Designing a minibinder against phosphocarrier protein HPr

The target is the phosphocarrier protein HPr from Mycoplasmatota: MVTFSGTVIDKLGFHARPASKVAKLAAEFKSEVKIFTGEKSGNAKSIMNIMALGIKSGADFRFEITGEDENEAAKAIKDLIIAEKLILE

The starting design is a minibinder of 89 residues: DNNTLSAKTLKKVYKNTKKAKKVLSKISPKAAEKVIRILKKGIKKAKKEPKKSKKAMDDAYSTTFDFLDNIDIPDEKNLKRMQKAANIL

Here is the predicted structure of the unmutated complex.
């Protein structure tokens, strides 16, 4: 299992556009991809599950990624959300 | 059940779709009509098969954002409108 965390700097939060890009990328991997905000979690391969978490600007989130390709998935997803300026690093 | 969306959620999606249509129409009436068609079809499918409603709406949102991301918008004013419409959804 690989984990990484971030704080949303995007003014609109973890909104539908970055959620759709993350879900699409995560779906390319065999690993299970879960996103957390506090006690709430969702399947990050689902746009609706990510959006339902209501992760707003300034909120913290954590990914937990488990599977044969977990390292590749984690790197790809982290690079994507940095490139989308959802987080800094 | 993570695969089933509530009627309240589907109503909110529909309301947001209509709001986004108004903004998109200022950029392109054809683009606005396509977006509302895709999302209404998703909502209809979600209502018909509630146990698959999450997948139906994930597919509809994915198709919508793929379409919006591939529209060529050279004008900065319309690019801001596109961002606003995407955030409404």

All structures and binding outcomes here are computational estimates, and none has been measured.

Is the K54→S + D58→Y variant, altered twice in binder helix 3, predicted to bind worse than the starting design?

Result: Yes, worse. Neither design can be placed reliably on the target, so contacts offer no explanation, and the effects of the two changes cannot be separated. The start remains the running best.

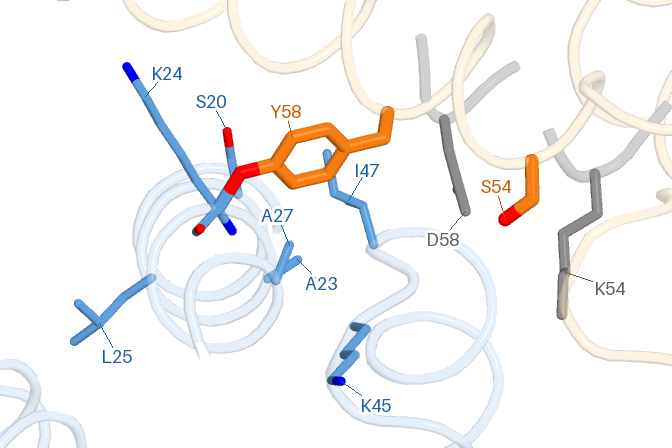
K54→S + D58→Y, with old side chains in gray, new ones in orange, and target residues including S20, K24 and I47 in blue. These views use one predicted model apiece and draw its polar contacts as dashes; the description keeps to bonds found in a majority of the models.

What is the predicted effect on binding of D66→R, also in helix 3?

Result: A net loss. The change turns a negative side chain positive, but the binding position is still too uncertain to say what either one touches.

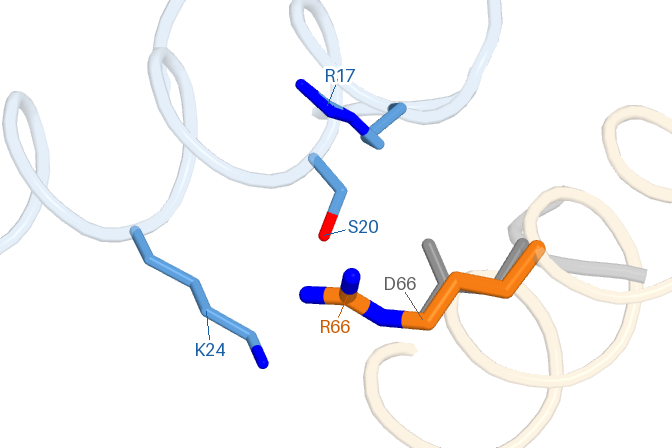
D66→R with target R17, S20 and K24, the old binder overlaid on the new pose.

Is the F65→Q variant expected to gain or lose affinity?

Result: Expected to lose it. An aromatic ring in helix 3 gives way to a polar amide. Losing hydrophobic surface may be the cost, though there is no dependable pose to confirm it.

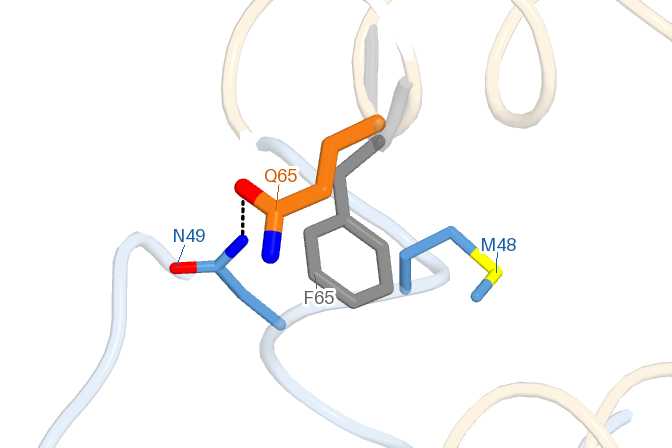
F65→Q with target M48 and N49, the old binder overlaid on the new pose.

Is D69→G a predicted upgrade over the running best?

Result: No, a downgrade. Glycine removes a negative charge and may loosen helix 3, but with the docking still unsettled, no particular contact can be blamed.

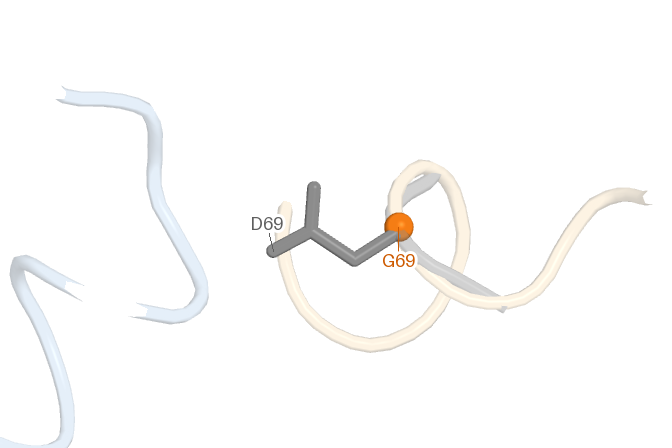
D69→G, the old binder overlaid on the new pose, with no target residue near enough to draw.

Is the A86→K variant, altered in helix 4, expected to bind worse than the running best?

Result: No, far better, and it becomes the running best. The binder now takes a credible position, with K86 lying against target R17. Both are positive, so their charges do not explain the gain. The long hydrocarbon stem of lysine may offer packing that alanine cannot.

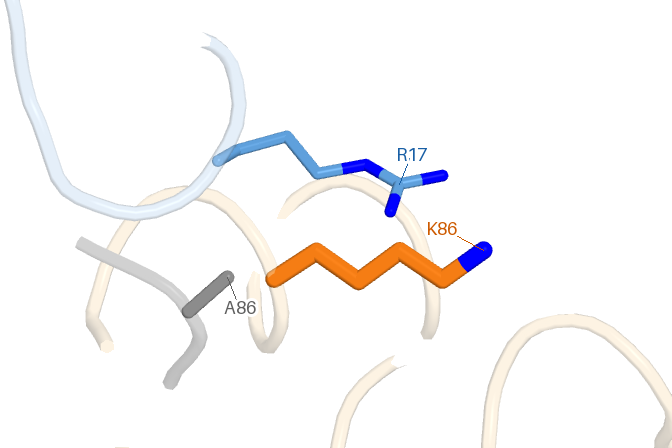
A86→K beside target R17.

What happens to modelled binding when helix 4 takes N87→Y?

Result: A net loss. Asparagine rests against target L12 and H15, and so does tyrosine. The ring may be too bulky for this spot, but the unchanged partners leave the cause open.

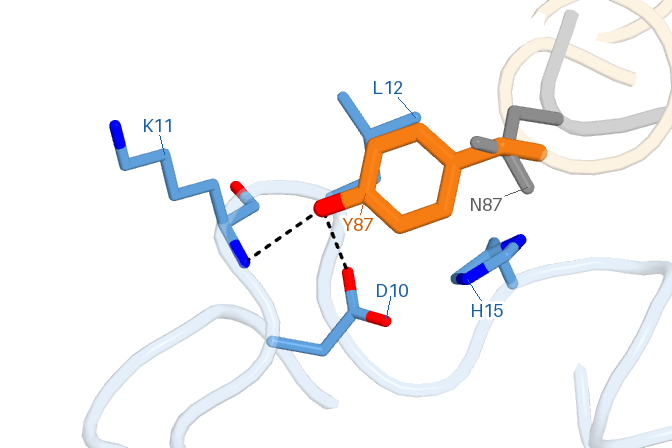
N87→Y with target D10, K11, L12 and H15.

Is predicted affinity likely to rise or fall with N78→S in helix 4?

Result: Likely neither, and the change is not kept. Neither residue makes lasting contact with the target. Binder K86 stops packing against target R17, at no evident cost.

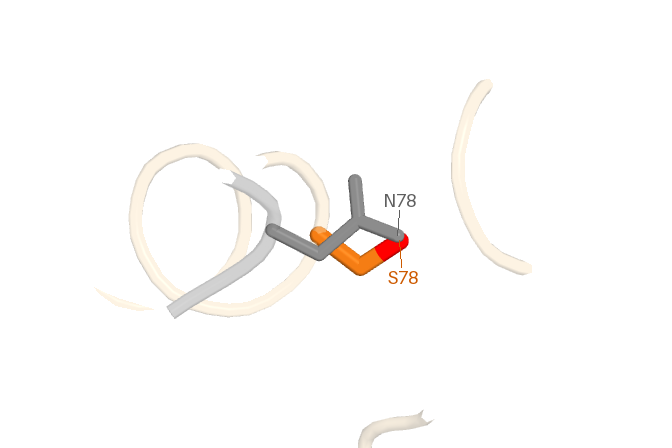
N78→S, with no target residue near enough to draw.

Is Q83→D, in helix 4, an upgrade for predicted binding?

Result: Yes, and it is carried forward. Glutamine has no stable partner on the target, whereas aspartate forms a salt bridge and a backbone hydrogen bond with target R17. Binder N87 also gains a hydrogen bond to that arginine, while binder D69 gives up its salt bridge to it. The trade suggests that R17 is better held from helix 4.

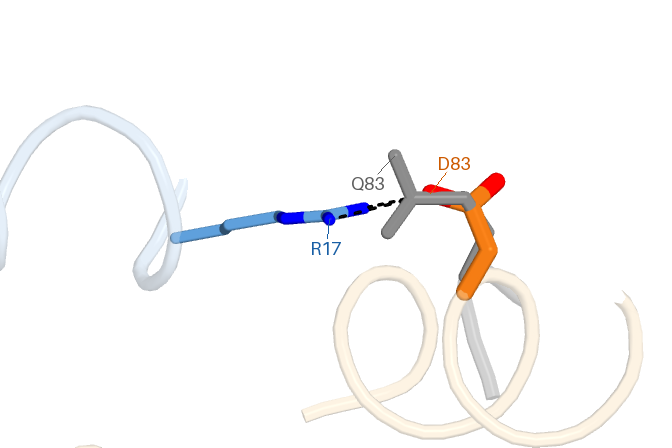
Q83→D beside target R17.

Is the K54→A variant, altered in helix 3, computed to bind worse than the running best?

Result: No, better, and the change stays. Lysine lies against target M48 and hydrogen bonds to target N49, while alanine only grazes them. Binder N2, however, now settles against N49 and makes a backbone hydrogen bond to it. Trimming the side chain plausibly makes room for the binder's N-terminal loop.

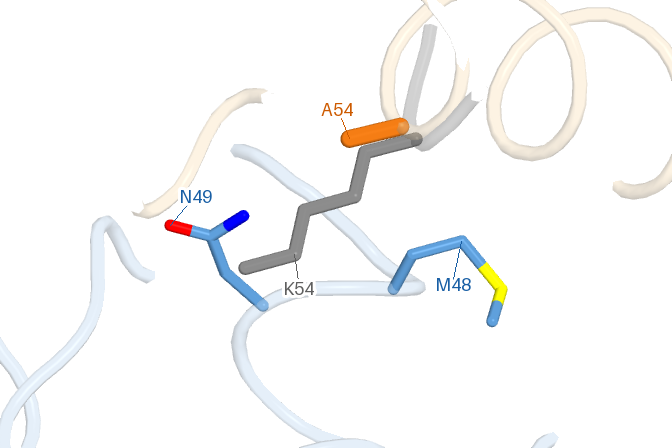
K54→A with target M48 and N49.

What is the expected effect on binding of A54→F at the same position?

Result: A net loss. Phenylalanine reaches further than alanine, meeting target M48, N49 and A52. But binder N2 loses its hold on N49, and binder D58 no longer packs against target I47. The ring seems to displace interactions worth more than those it adds.

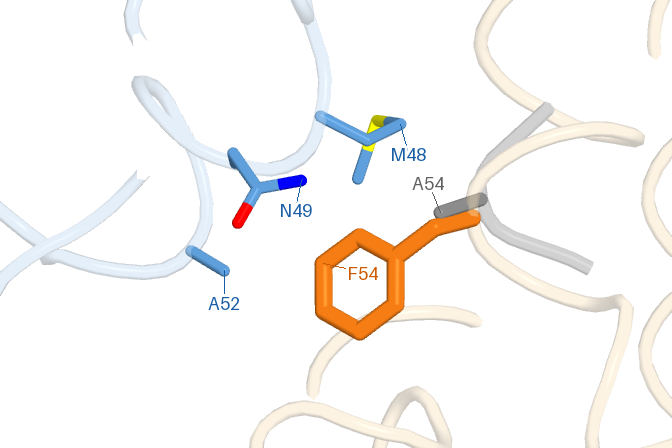
A54→F with target M48, N49 and A52.

Is the D58→I variant, altered in helix 3, expected to gain or lose affinity?

Result: Expected to lose a great deal. Aspartate nestles against target S46, I47 and M48, hydrogen bonding to S46 and to the backbone of the other two. A carboxylate suits such a site, since backbone NH groups at the start of a helix lack partners. Isoleucine cannot accept those bonds. The binder adopts a different pose, with I58 against target M51, which suggests that the aspartate is an anchor.

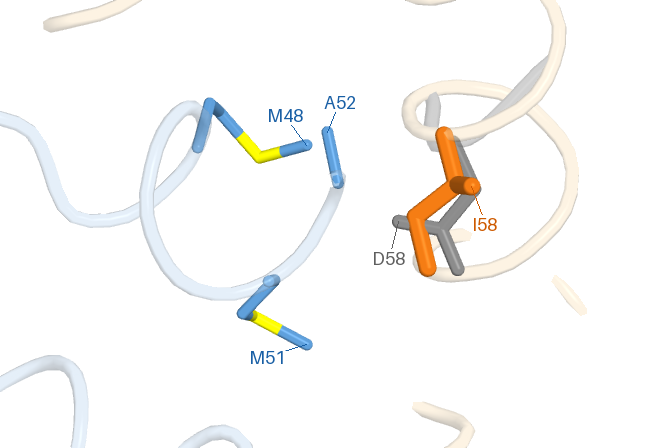
D58→I with target M48, M51 and A52, the old binder overlaid on the new pose.

Is L5→M, in the N-terminal loop, a predicted upgrade?

Result: No, a sideways move, so leucine stays. Both hydrophobic side chains lean on target M48. Binder D1 gains a backbone hydrogen bond to target N49 as binder N2 loses its packing there, and these shifts may cancel.

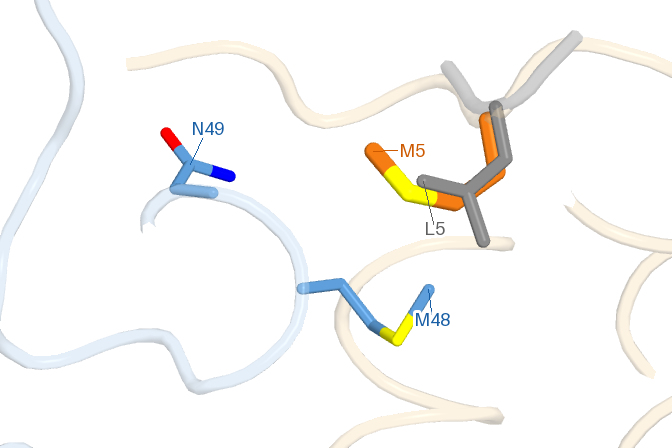
L5→M with target M48 and N49.

Is the N87→E variant predicted to bind worse than the running best?

Result: Yes, worse. Glutamate keeps the contact with target L12 but loses asparagine's packing against H15 and its hydrogen bond to R17. The salt bridge to target R17 also moves from binder D83 back to D69. Another acid in helix 4 apparently upsets the arrangement around the arginine.

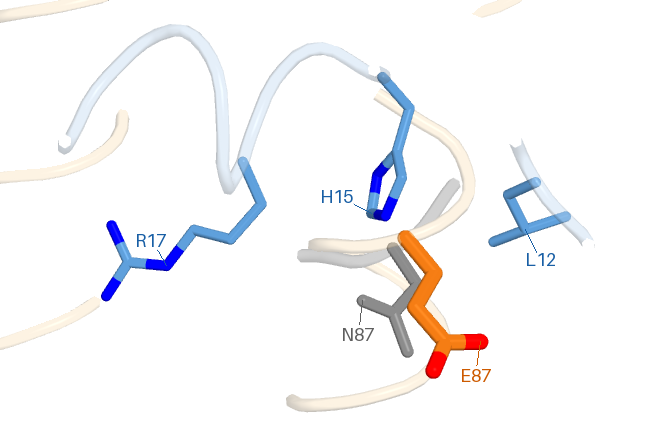
N87→E with target L12, H15 and R17.

What does K86→V do to computed binding?

Result: It brings a net loss. Valine still touches target R17 and removes the pairing of like charges. Yet R17 loses its salt bridge with binder D83 and its hydrogen bond with binder N87, and pairs with binder D69 instead. Lysine may help keep the arginine turned toward helix 4.

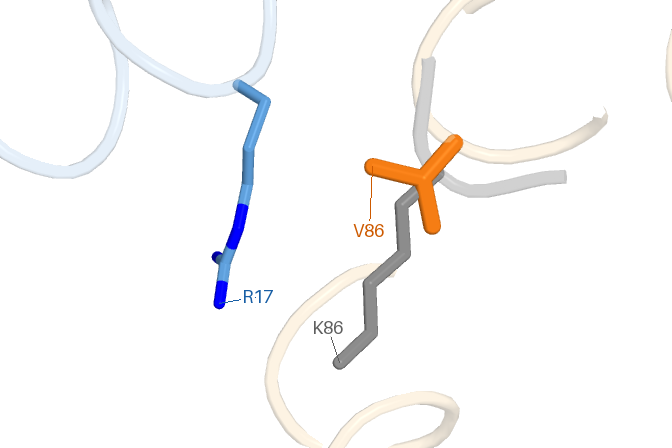
K86→V beside target R17.

Is the charge reversal K86→E predicted to raise or lower affinity?

Result: Predicted to lower it. Glutamate packs against target R17 and forms a salt bridge with it, but as with valine, the D83 bridge and N87 hydrogen bond from the binder vanish and the D69 bridge returns. One attractive pair appears to be worth less than the network it disturbs.

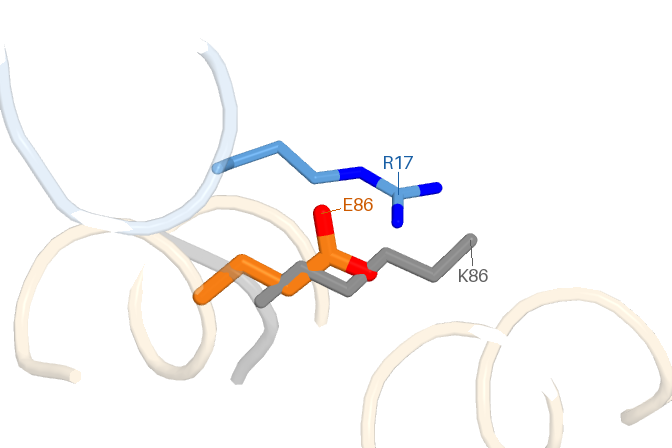
K86→E beside target R17.

Is N2→H, in the N-terminal loop, an upgrade for modelled binding?

Result: No, a sideways move, and asparagine stays. Histidine keeps the backbone hydrogen bond to target N49 and exchanges the packing there for a hydrogen bond to the backbone of target S41. The shared backbone bond may matter more than the side chain.

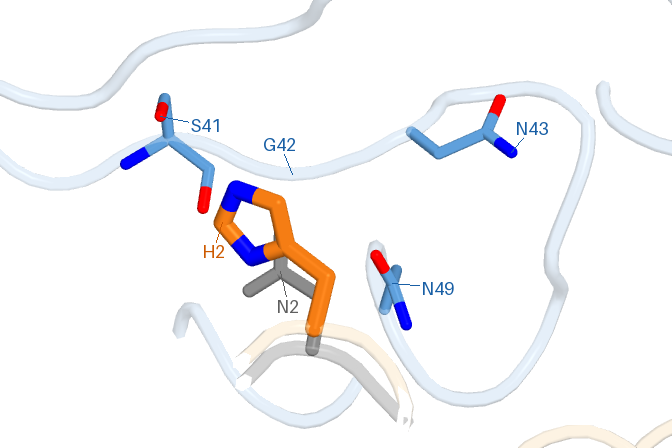
N2→H with target S41, G42, N43 and N49.

Is the L39→M + S62→F variant, altered in helices 2 and 3, expected to bind worse than the running best?

Result: No, better, and both changes are carried forward. Serine only brushes target I47, whereas phenylalanine spreads over target A23, K24 and I47, whose hydrocarbon portions suit an aromatic ring. Position 39 has no persistent target contact with either residue. The contacts point toward F62, but no variant separates the two changes, so the gain belongs to the pair.

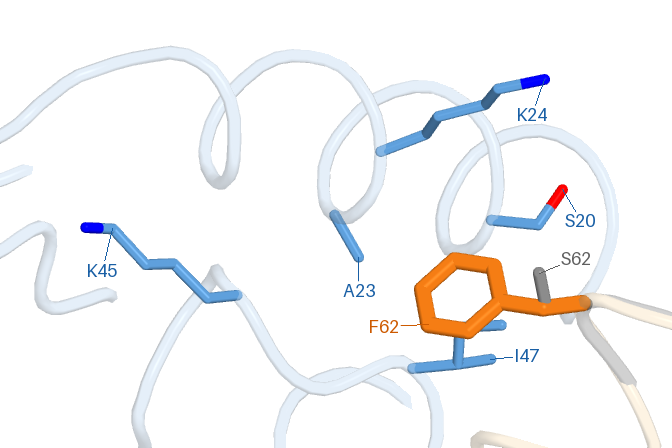
S62→F with target S20, A23, K24, K45 and I47.

What is the predicted effect on binding of Y61→R in helix 3?

Result: A net loss. Tyrosine covers target A16, I47 and M48. Arginine keeps I47 and M48 but swaps A16 for M51. These partners are all nonpolar, so a charged group is probably a poor match.

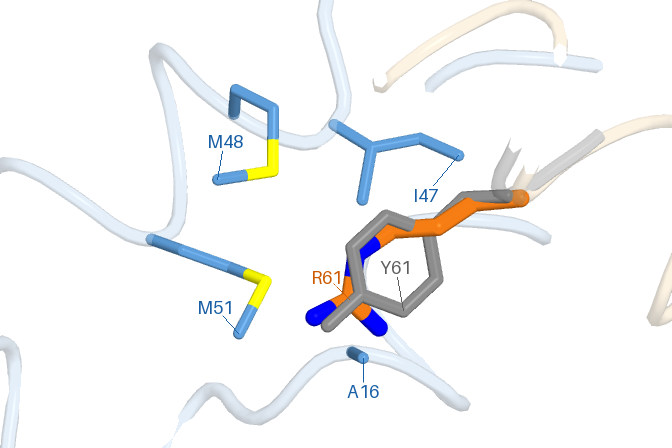
Y61→R with target A16, I47, M48 and M51.

The best design overall carries L39→M + K54→A + S62→F + Q83→D + A86→K. It has a confidently modelled interface and is predicted to bind far better than the start.

Its sequence is: DNNTLSAKTLKKVYKNTKKAKKVLSKISPKAAEKVIRIMKKGIKKAKKEPKKSAKAMDDAYFTTFDFLDNIDIPDEKNLKRMDKAKNIL

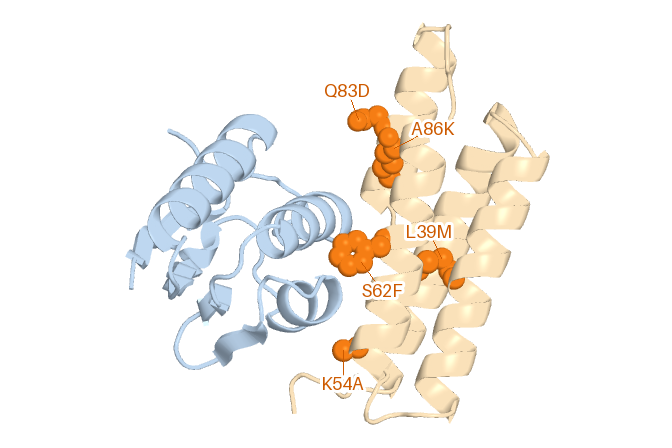
The whole final complex, with the target in pale blue, the binder in pale orange, and side chains that differ from the start as orange spheres.

What, then, does this target want from a binder? In helix 3, the predictions favor aspartate at position 58, hydrogen bonded to target S46 and the backbone of I47 and M48. Further along they favor aromatic side chains: binder Y61 on target A16, I47 and M48, binder F65 on target A16, R17 and S20, and probably binder F62 on target A23, K24 and I47. Binder D66 adds a salt bridge to target K24. These final contacts may explain why glutamine at 65 and arginine at 66 fare poorly.

In helix 4, the predictions favor a cluster around target R17: aspartate at 83 for the salt bridge, lysine at 86 for packing, and asparagine at 87 for a hydrogen bond, along with its contacts to target L12 and H15. Elsewhere, hydrophobic binder residues L5 and M57 cover target M48, and a small alanine at 54 appears to let binder N2 reach target N49. Methionine at 5, histidine at 2 and serine at 78 are tolerated.

The predictions disfavor isoleucine in place of the aspartate at 58, bulk at 54, tyrosine or glutamate at 87, arginine at 61 and, in the starting design at least, glycine at 69. They also disfavor replacing K86 with valine or glutamate, however awkward its charge looks beside target R17. A change is best judged by what happens to its neighbors' contacts as well as its own.